The target is archaeal translation initiation factor 2 subunit beta.

Target sequence: MASYKELLDRLYEKVKVTESSERFEIPKATVRFEGNKTIVVNFSQICSRLKRKPNHLAKFLSKELASQAIVEQNRLILNRKLNAKMVNEKIELYVKEFVICPECKKPDTELIKEKRFVFLHCLACGAKHSVRSV

Starting binder: GPLTPDERRKIREFRPLFRKFIAYIRKNLPQEDEKPQLMIQVAEKAMAGNSIQEHLLTGQVAARYIRILLRRQGGKNAFLRRLLRRIMRVLQ

Structure prediction before any mutation:
Amino acid sequence: MASYKELLDRLYEKVKVTESSERFEIPKATVRFEGNKTIVVNFSQICSRLKRKPNHLAKFLSKELASQAIVEQNRLILNRKLNAKMVNEKIELYVKEFVICPECKKPDTELIKEKRFVFLHCLACGAKHSVRSV
Amino acid sequence: GPLTPDERRKIREFRPLFRKFIAYIRKNLPQEDEKPQLMIQVAEKAMAGNSIQEHLLTGQVAARYIRILLRRQGGKNAFLRRLLRRIMRVLQ
């Protein structure tokens, strides 16, 4: 029977290898056009991957793309004709500002509201940083 | 040496979290895979004793493994998110 230390060392090696082989990837927006509107058909999947509330990302995109944004079930409706590249560039900015920990650069974070402030709290390193409201 | 009251409290708080993670692993991950089985063995050995260092080290590696699992599942696993948050709180 292996000792605790032997088991722990083996586990750390396996976890360390897995961490280094896996990268954080955001699913790309899949866009359809309906007249002069843009539909992000996989919006709920994107929000789920980012662990963020749909309305928070939608409000950010509304400001960044200068477009009214309405969340309906699994999709986002933008009232301007915007291609996938334009939407994805703003999603990448959102990830940099509201998802990635500035200390350890890992995406394992959550937003916490305390009084009138919002903090980005990292579940990997424990760091806590204030972020702007959207 | 004797445990401080704080250390005793942390051990009490870790043990149910480790048991929940073991149960999750046994139900949801392939039993032939080495990494899940190592995680169970590490947690079980720590819980068999009263070493604060072993409990803290187990909590640390469990937190890292849970983060890997959450990334693979696209963040849909509320149980693992809550478990991770609780483990991190005890580690503080």

All structures and binding outcomes here come from computation rather than experiment.

## Variant 1: R64Q, G75I, R81L

The starting binder is the first reference, the design to beat. Its R64, in helix 3, rests against target Y12 and forms a salt bridge with E19. Loop residue G75 grazes target K51, and R81, in helix 4, has no lasting partner.

Bearing these changes, the binder is predicted to bind far less strongly and is discarded. No reliable complex emerges, so the cause cannot be traced to any one change.

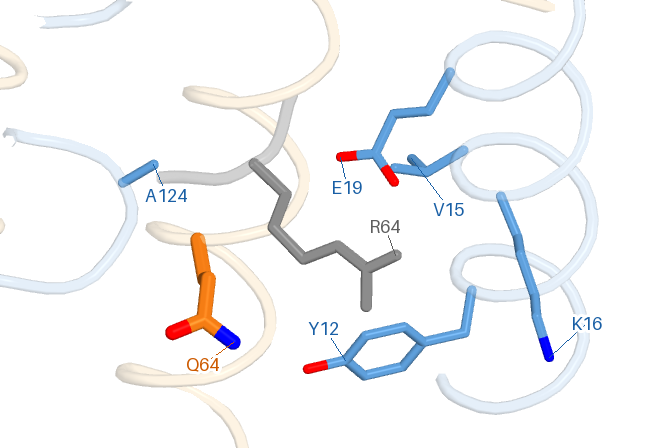
R64Q laid onto the reference pose near target Y12 and E19, with the old side chain gray, the new one orange and target residues blue. The close-ups each come from a single predicted structure, whose polar contacts are dashed; some don't hold up in repeat predictions, and the text doesn't count them.

## Variant 2: V42A, T58V, R71Y

Binder V42, in helix 2, sits among target Y4, L7, L8 and L11. In helix 3, T58 hydrogen-bonds to Y4, while R71 lies against P107 and pairs with D108.

Through these changes, predicted affinity falls sharply, and the reference stays. The binder's placement is uncertain, but losing nonpolar bulk, a hydroxyl and a positive charge together could weaken several anchors.

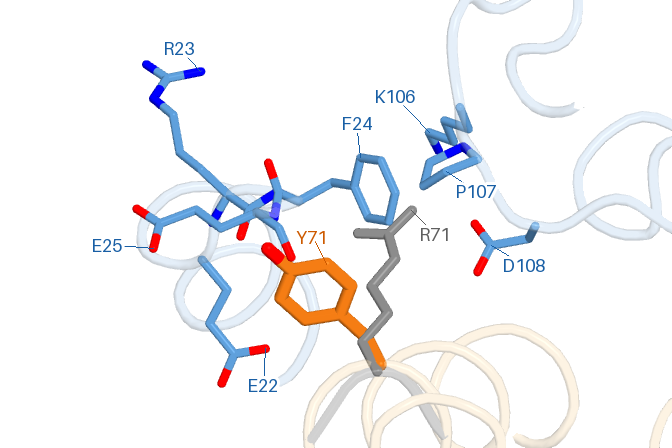
R71Y laid onto the reference pose near target P107 and D108.

## Variant 3: L57P, R72F, K76R

In binder helix 3, L57 touches target L8 and R72 forms a salt bridge with E22. Loop residue K76 brushes target S48.

The modelled complex stays about as strong as before, and the reference stands. P57 still reaches L8, although proline usually strains a helix, and R76 still brushes S48. F72 lies against E22 without a charge pair, suggesting that this salt bridge is dispensable.

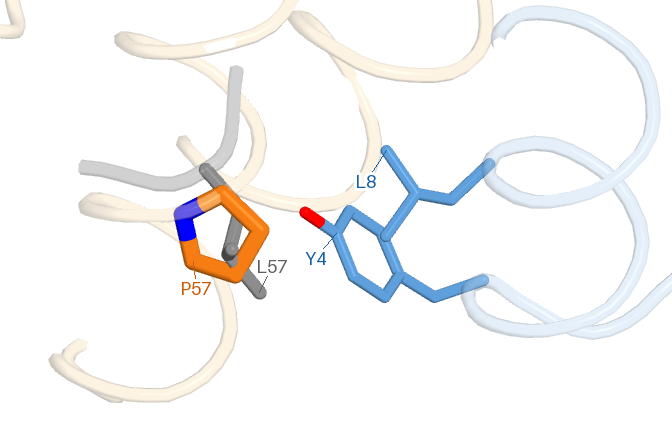
L57P beside target Y4 and L8.

## Variant 4: R64I, I68H, K76S

Binder R64 engages target Y12 and E19, I68 in helix 3 covers V15, T18 and E19, and K76 skims S48.

Predicted binding is judged equivalent, so the changes are dropped. I64 meets V15, H68 keeps only T18, and S76 has no steady partner. The new nonpolar contact at 64 may offset what is lost.

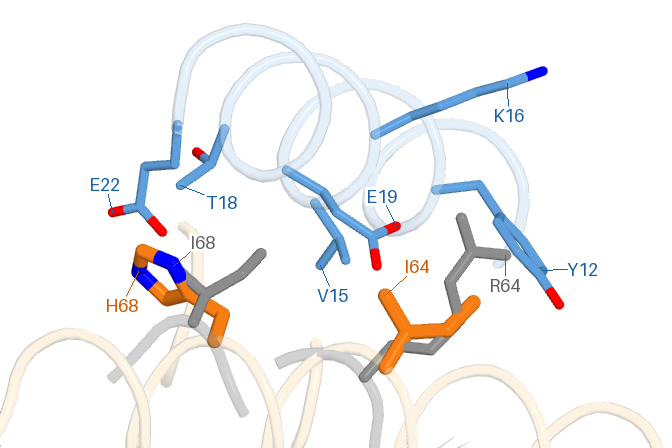
I68H and R64I near target V15, T18 and E19.

## Variant 5: K35I

Binder K35, in helix 2, lies against target K14 and V15 and hydrogen-bonds to T18.

This change improves predicted binding, and the variant becomes the reference. I35 retains only the K14 contact, while binder E34 now nestles against K14 too. Removing a positive charge beside the target's lysine probably helps, and isoleucine suits that lysine's hydrocarbon stem.

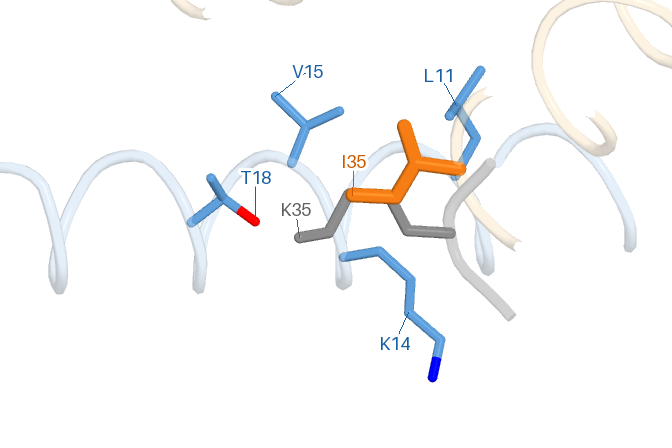
K35I beside target K14, V15 and T18.

## Variant 6: V42L, R71K, R72H

Binder V42 occupies the patch of target Y4, L7, L8 and L11. R71 and R72 pair with target D108 and E22, respectively.

The variant is predicted to bind less strongly than the reference and is set aside. L42 loses L11, K71 only grazes E22, and H72 has no lasting contact. Since variant 3 tolerates losing the E22 bridge, the lost D108 pairing or leucine's shape seems the likelier cause.

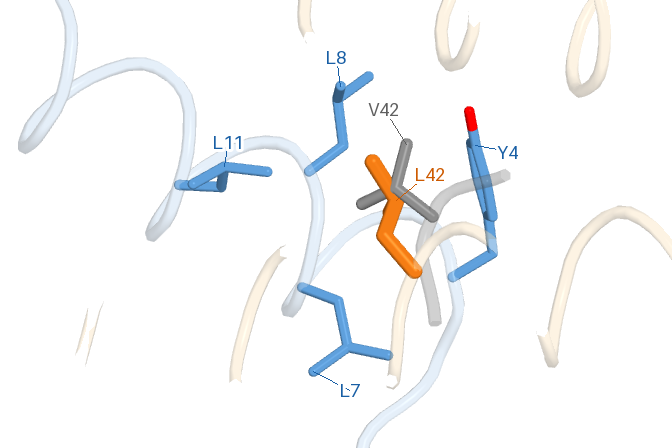
V42L among target Y4, L7, L8 and L11.

## Variant 7: V42T

This change swaps a methyl for a hydroxyl where binder V42 meets target Y4, L7, L8 and L11.

Bearing it, the binder is expected to bind with about unchanged strength, and the reference stays. T42 gives up L7 but holds the rest, and binder A46 gains Y4. Threonine's valine-like shape probably explains the tolerance.

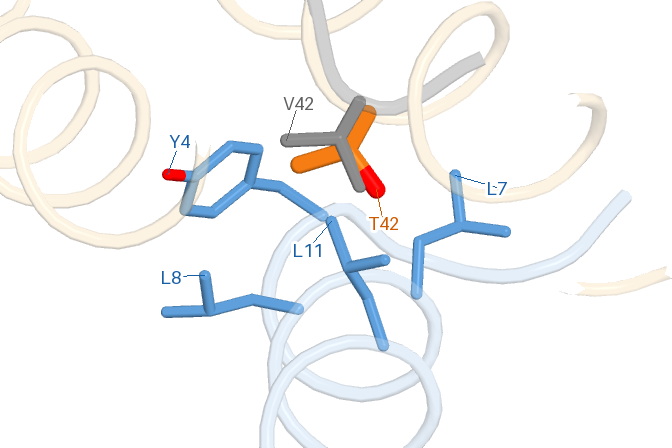
V42T among target Y4, L7, L8 and L11.

## Variant 8: E54M, K76L, R81Y

Binder E54, in helix 3, touches target Y4 and shares a backbone hydrogen bond with it. K76 and R81 make only glancing contact with target S48 and E110, respectively.

With these changes, predicted affinity rises, and the variant becomes the reference. M54 preserves the Y4 contacts, L76 settles against target K51, and Y81 against L123. Trading loosely engaged charges for nonpolar contact plausibly helps, although the individual contributions cannot be separated.

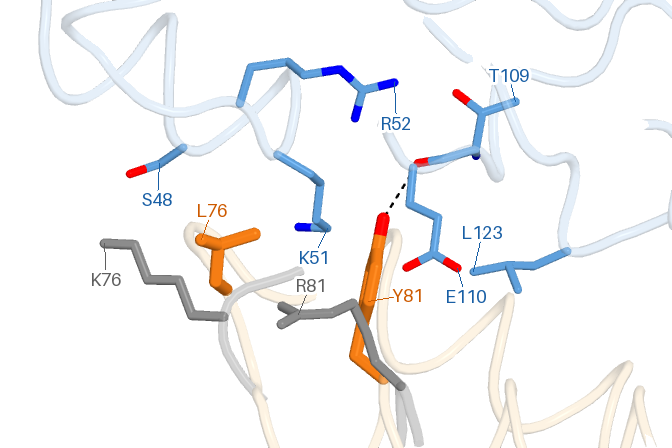
R81Y and K76L near target K51, E110 and L123.

## Variant 9: R64M

Binder R64 now lies along target V15 and E19 and forms a salt bridge with E19.

After this change, the modelled complex remains about as strong, and the reference is kept. M64 touches target Y12, V15 and K16, while binder R71 picks up a bridge to E19. These gains may compensate for the missing arginine.

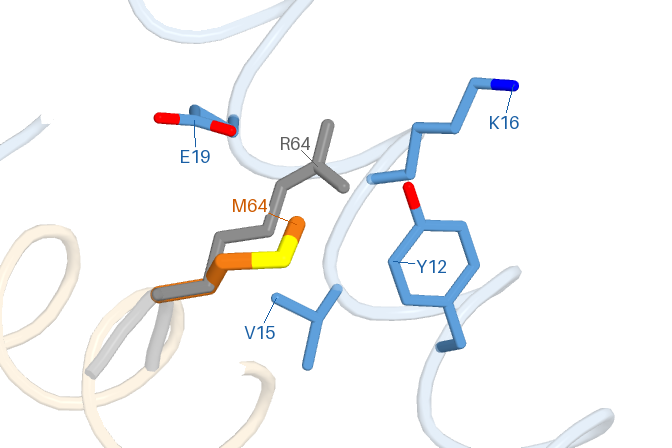
R64M among target Y12, V15, K16 and E19.

## Variant 10: V42T, V61I, I68V

Binder V42 contacts target Y4, L7, L8 and L11. In helix 3, V61 meets L8, L11 and Y12, and I68 meets V15, T18 and E19.

Predicted binding is judged better, making this variant the reference. The larger I61 extends to V15 as the smaller V68 withdraws from it, and T42 again releases L7. Because V42T alone was neutral, a better fit along helix 3 is the likely explanation.

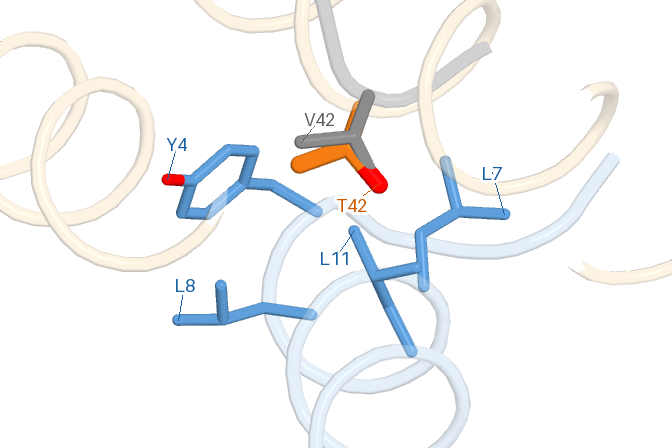
V42T beside target Y4, L7, L8 and L11.

## Variant 11: L38E

Binder L38, in helix 2, rests against target R10 and L11.

This change greatly reduces predicted binding and is rejected. E38 merely brushes L7, with no salt bridge to R10. Neighboring contacts shift too, with binder Q41 leaving L7 and T42 leaving L11. A carboxylate is probably a poor cover for this nonpolar surface, even with an arginine nearby.

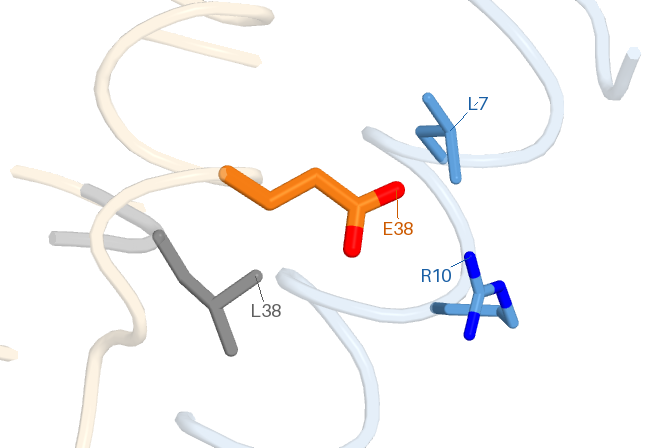
L38E near target L7 and R10, with the reference binder laid onto the new pose.

## Variant 12: E34R, Y65R, R71K

Binder E34, in helix 2, forms a salt bridge with target K14. Y65, in helix 3, touches V15, and R71 engages P107 and D108.

The variant is predicted to bind far less strongly, so the reference holds. No dependable binding geometry is found. Possible causes include repulsion between R34 and K14, a charge beside V15, and lysine's shorter reach toward D108.

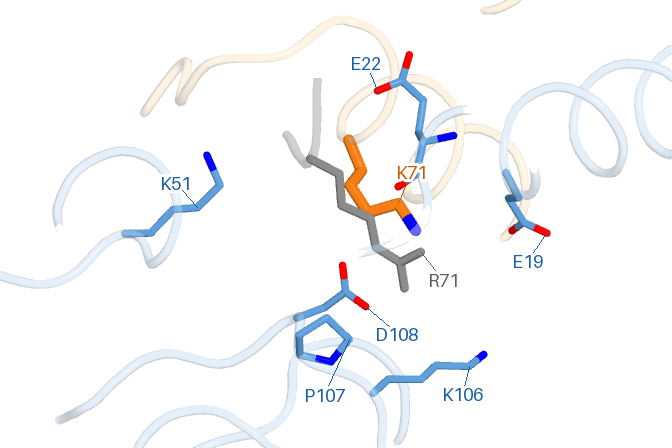
R71K laid onto the reference pose near target P107 and D108.

## Variant 13: E34Q, L38Q, G75A

Binder E34 pairs with target K14, and L38 covers R10 and L11. G75 now makes backbone hydrogen bonds with target S48 and K51.

Bearing these changes, the binder is expected to bind less strongly and is dropped. Q34 loses the salt bridge, while Q38 keeps L11 and hydrogen-bonds to K14. A75 loses the loop's hydrogen bonds at this position, perhaps because they need glycine's backbone freedom. The new bond to K14 seems too little compensation.

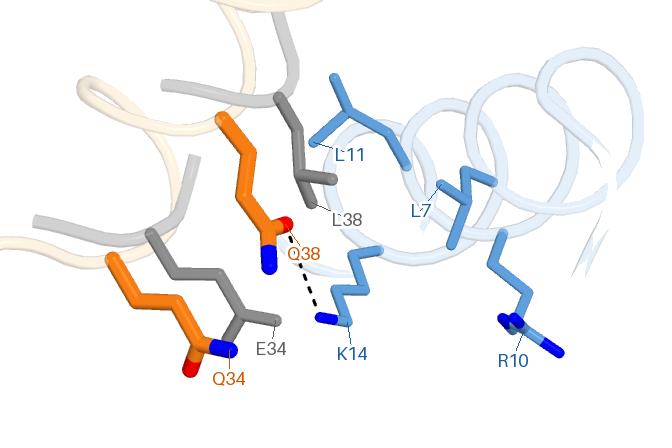
L38Q and E34Q near target R10, L11 and K14.

## Variant 14: L38I, R64L, R67K

Binder L38 contacts target R10 and L11, and R64 contacts Y12, V15 and E19. R67, in helix 3, touches target D108 and A124 and hydrogen-bonds to the L123 backbone, despite the like charge of K106 nearby.

Through these changes, predicted affinity falls steeply, and the reference remains. The complex cannot be modelled with confidence. Position 64 has tolerated other nonpolar residues, so suspicion falls more on altered branching at 38 or the lost guanidinium group at 67.

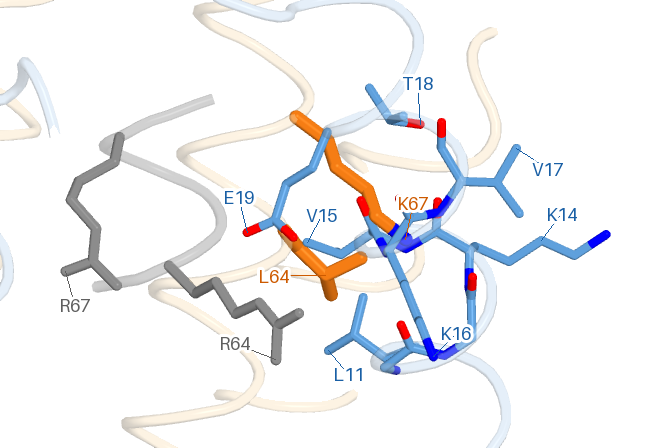
R64L and R67K laid onto the reference pose near target Y12, V15 and E19.

## Variant 15: L38M, L57V, Q73N

Binder L38 lies against target R10 and L11, and L57 against L8. Loop residue Q73 shares a backbone hydrogen bond with target K51.

Owing to these changes, the modelled complex weakens, and they are discarded. M38 spreads to L7 and K14 as well, and V57 keeps L8, but N73 lets go of K51. Binder T42 also loses L8, and T58 its backbone bond with Y4. The wider reach of M38 apparently fails to offset these losses.

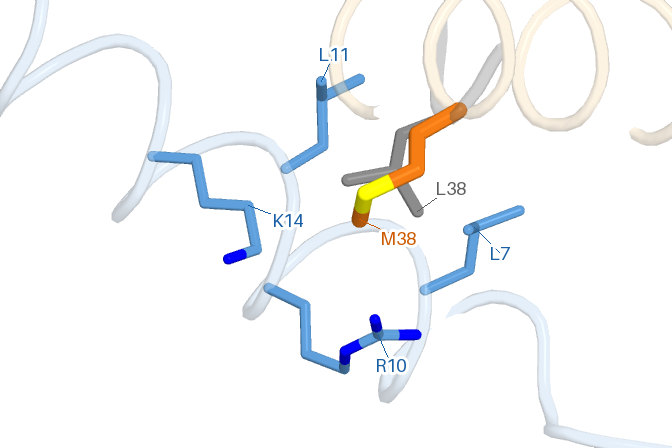
L38M among target L7, R10, L11 and K14.

## Variant 16: V68K, R72N, R85N

Binder V68 touches target T18 and E19, and R72 pairs with E22. R85, in helix 4, pairs with target E110 and leans on L123.

Predicted binding is judged far worse, and the reference is retained. K68 takes over the E22 bridge and N72 hydrogen-bonds to E22, but N85 loses the E110 bridge. Binder R67 and G75 also lose hydrogen bonds with L123 and S48. With E22 still engaged, loosening elsewhere is the likelier cause.

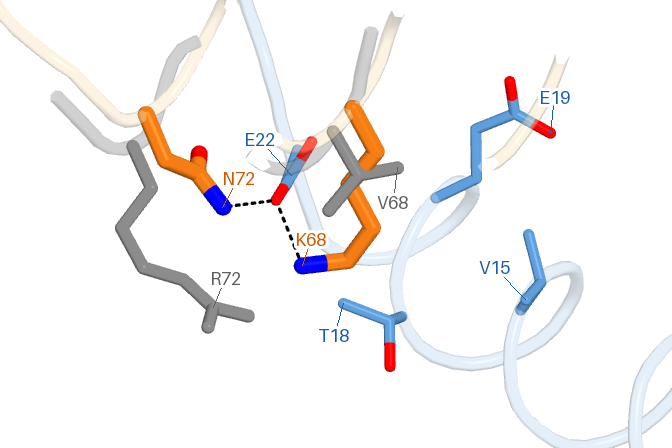
V68K and R72N near target T18, E19 and E22.

## What the target favors

The best design is variant 10, carrying K35I, V42T, E54M, V61I, I68V, K76L and R81Y. Its interface is modelled with confidence, and it is predicted to bind far better than the starting binder.

Final binder: GPLTPDERRKIREFRPLFRKFIAYIRKNLPQEDEIPQLMIQTAEKAMAGNSIQMHLLTGQIAARYIRVLLRRQGGLNAFLYRLLRRIMRVLQ

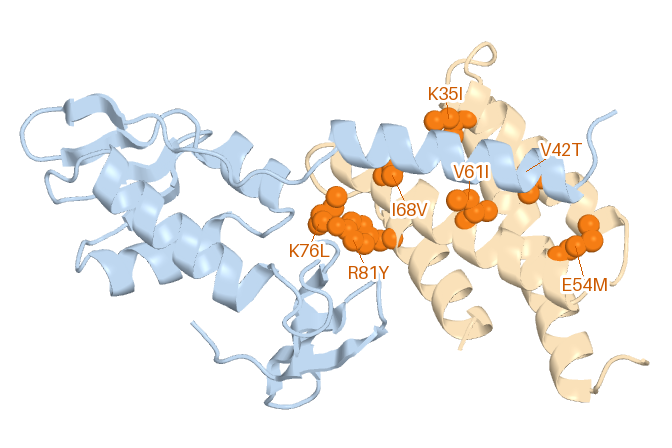
The final complex, with the target pale blue, the binder pale orange and side chains changed from the start as orange spheres.

The predictions favor close nonpolar cover over target Y4, L7, L8, L11, Y12 and V15. In the binder, that means leucine at 38, compact valine or threonine at 42, and isoleucine at 61 together with valine at 68. Isoleucine is preferred to lysine at 35, beside target K14. Methionine at 54, leucine at 76 and tyrosine at 81 are favored as a group, meeting target Y4, K51 and L123.

Among polar contacts, the predictions support keeping binder E34 against target K14, T58 against Y4, R67 against the L123 backbone, R71 against D108 and R85 against E110, along with Q73 and G75 near S48 and K51. This evidence is less direct, since these positions change only in combinations. The salt bridges from binder 64 and 72 appear replaceable.

The clearest thing to avoid is glutamate at binder 38. Lysine in place of arginine at 67 or 71, and a side chain added at 75, also appear only in variants predicted to bind more weakly.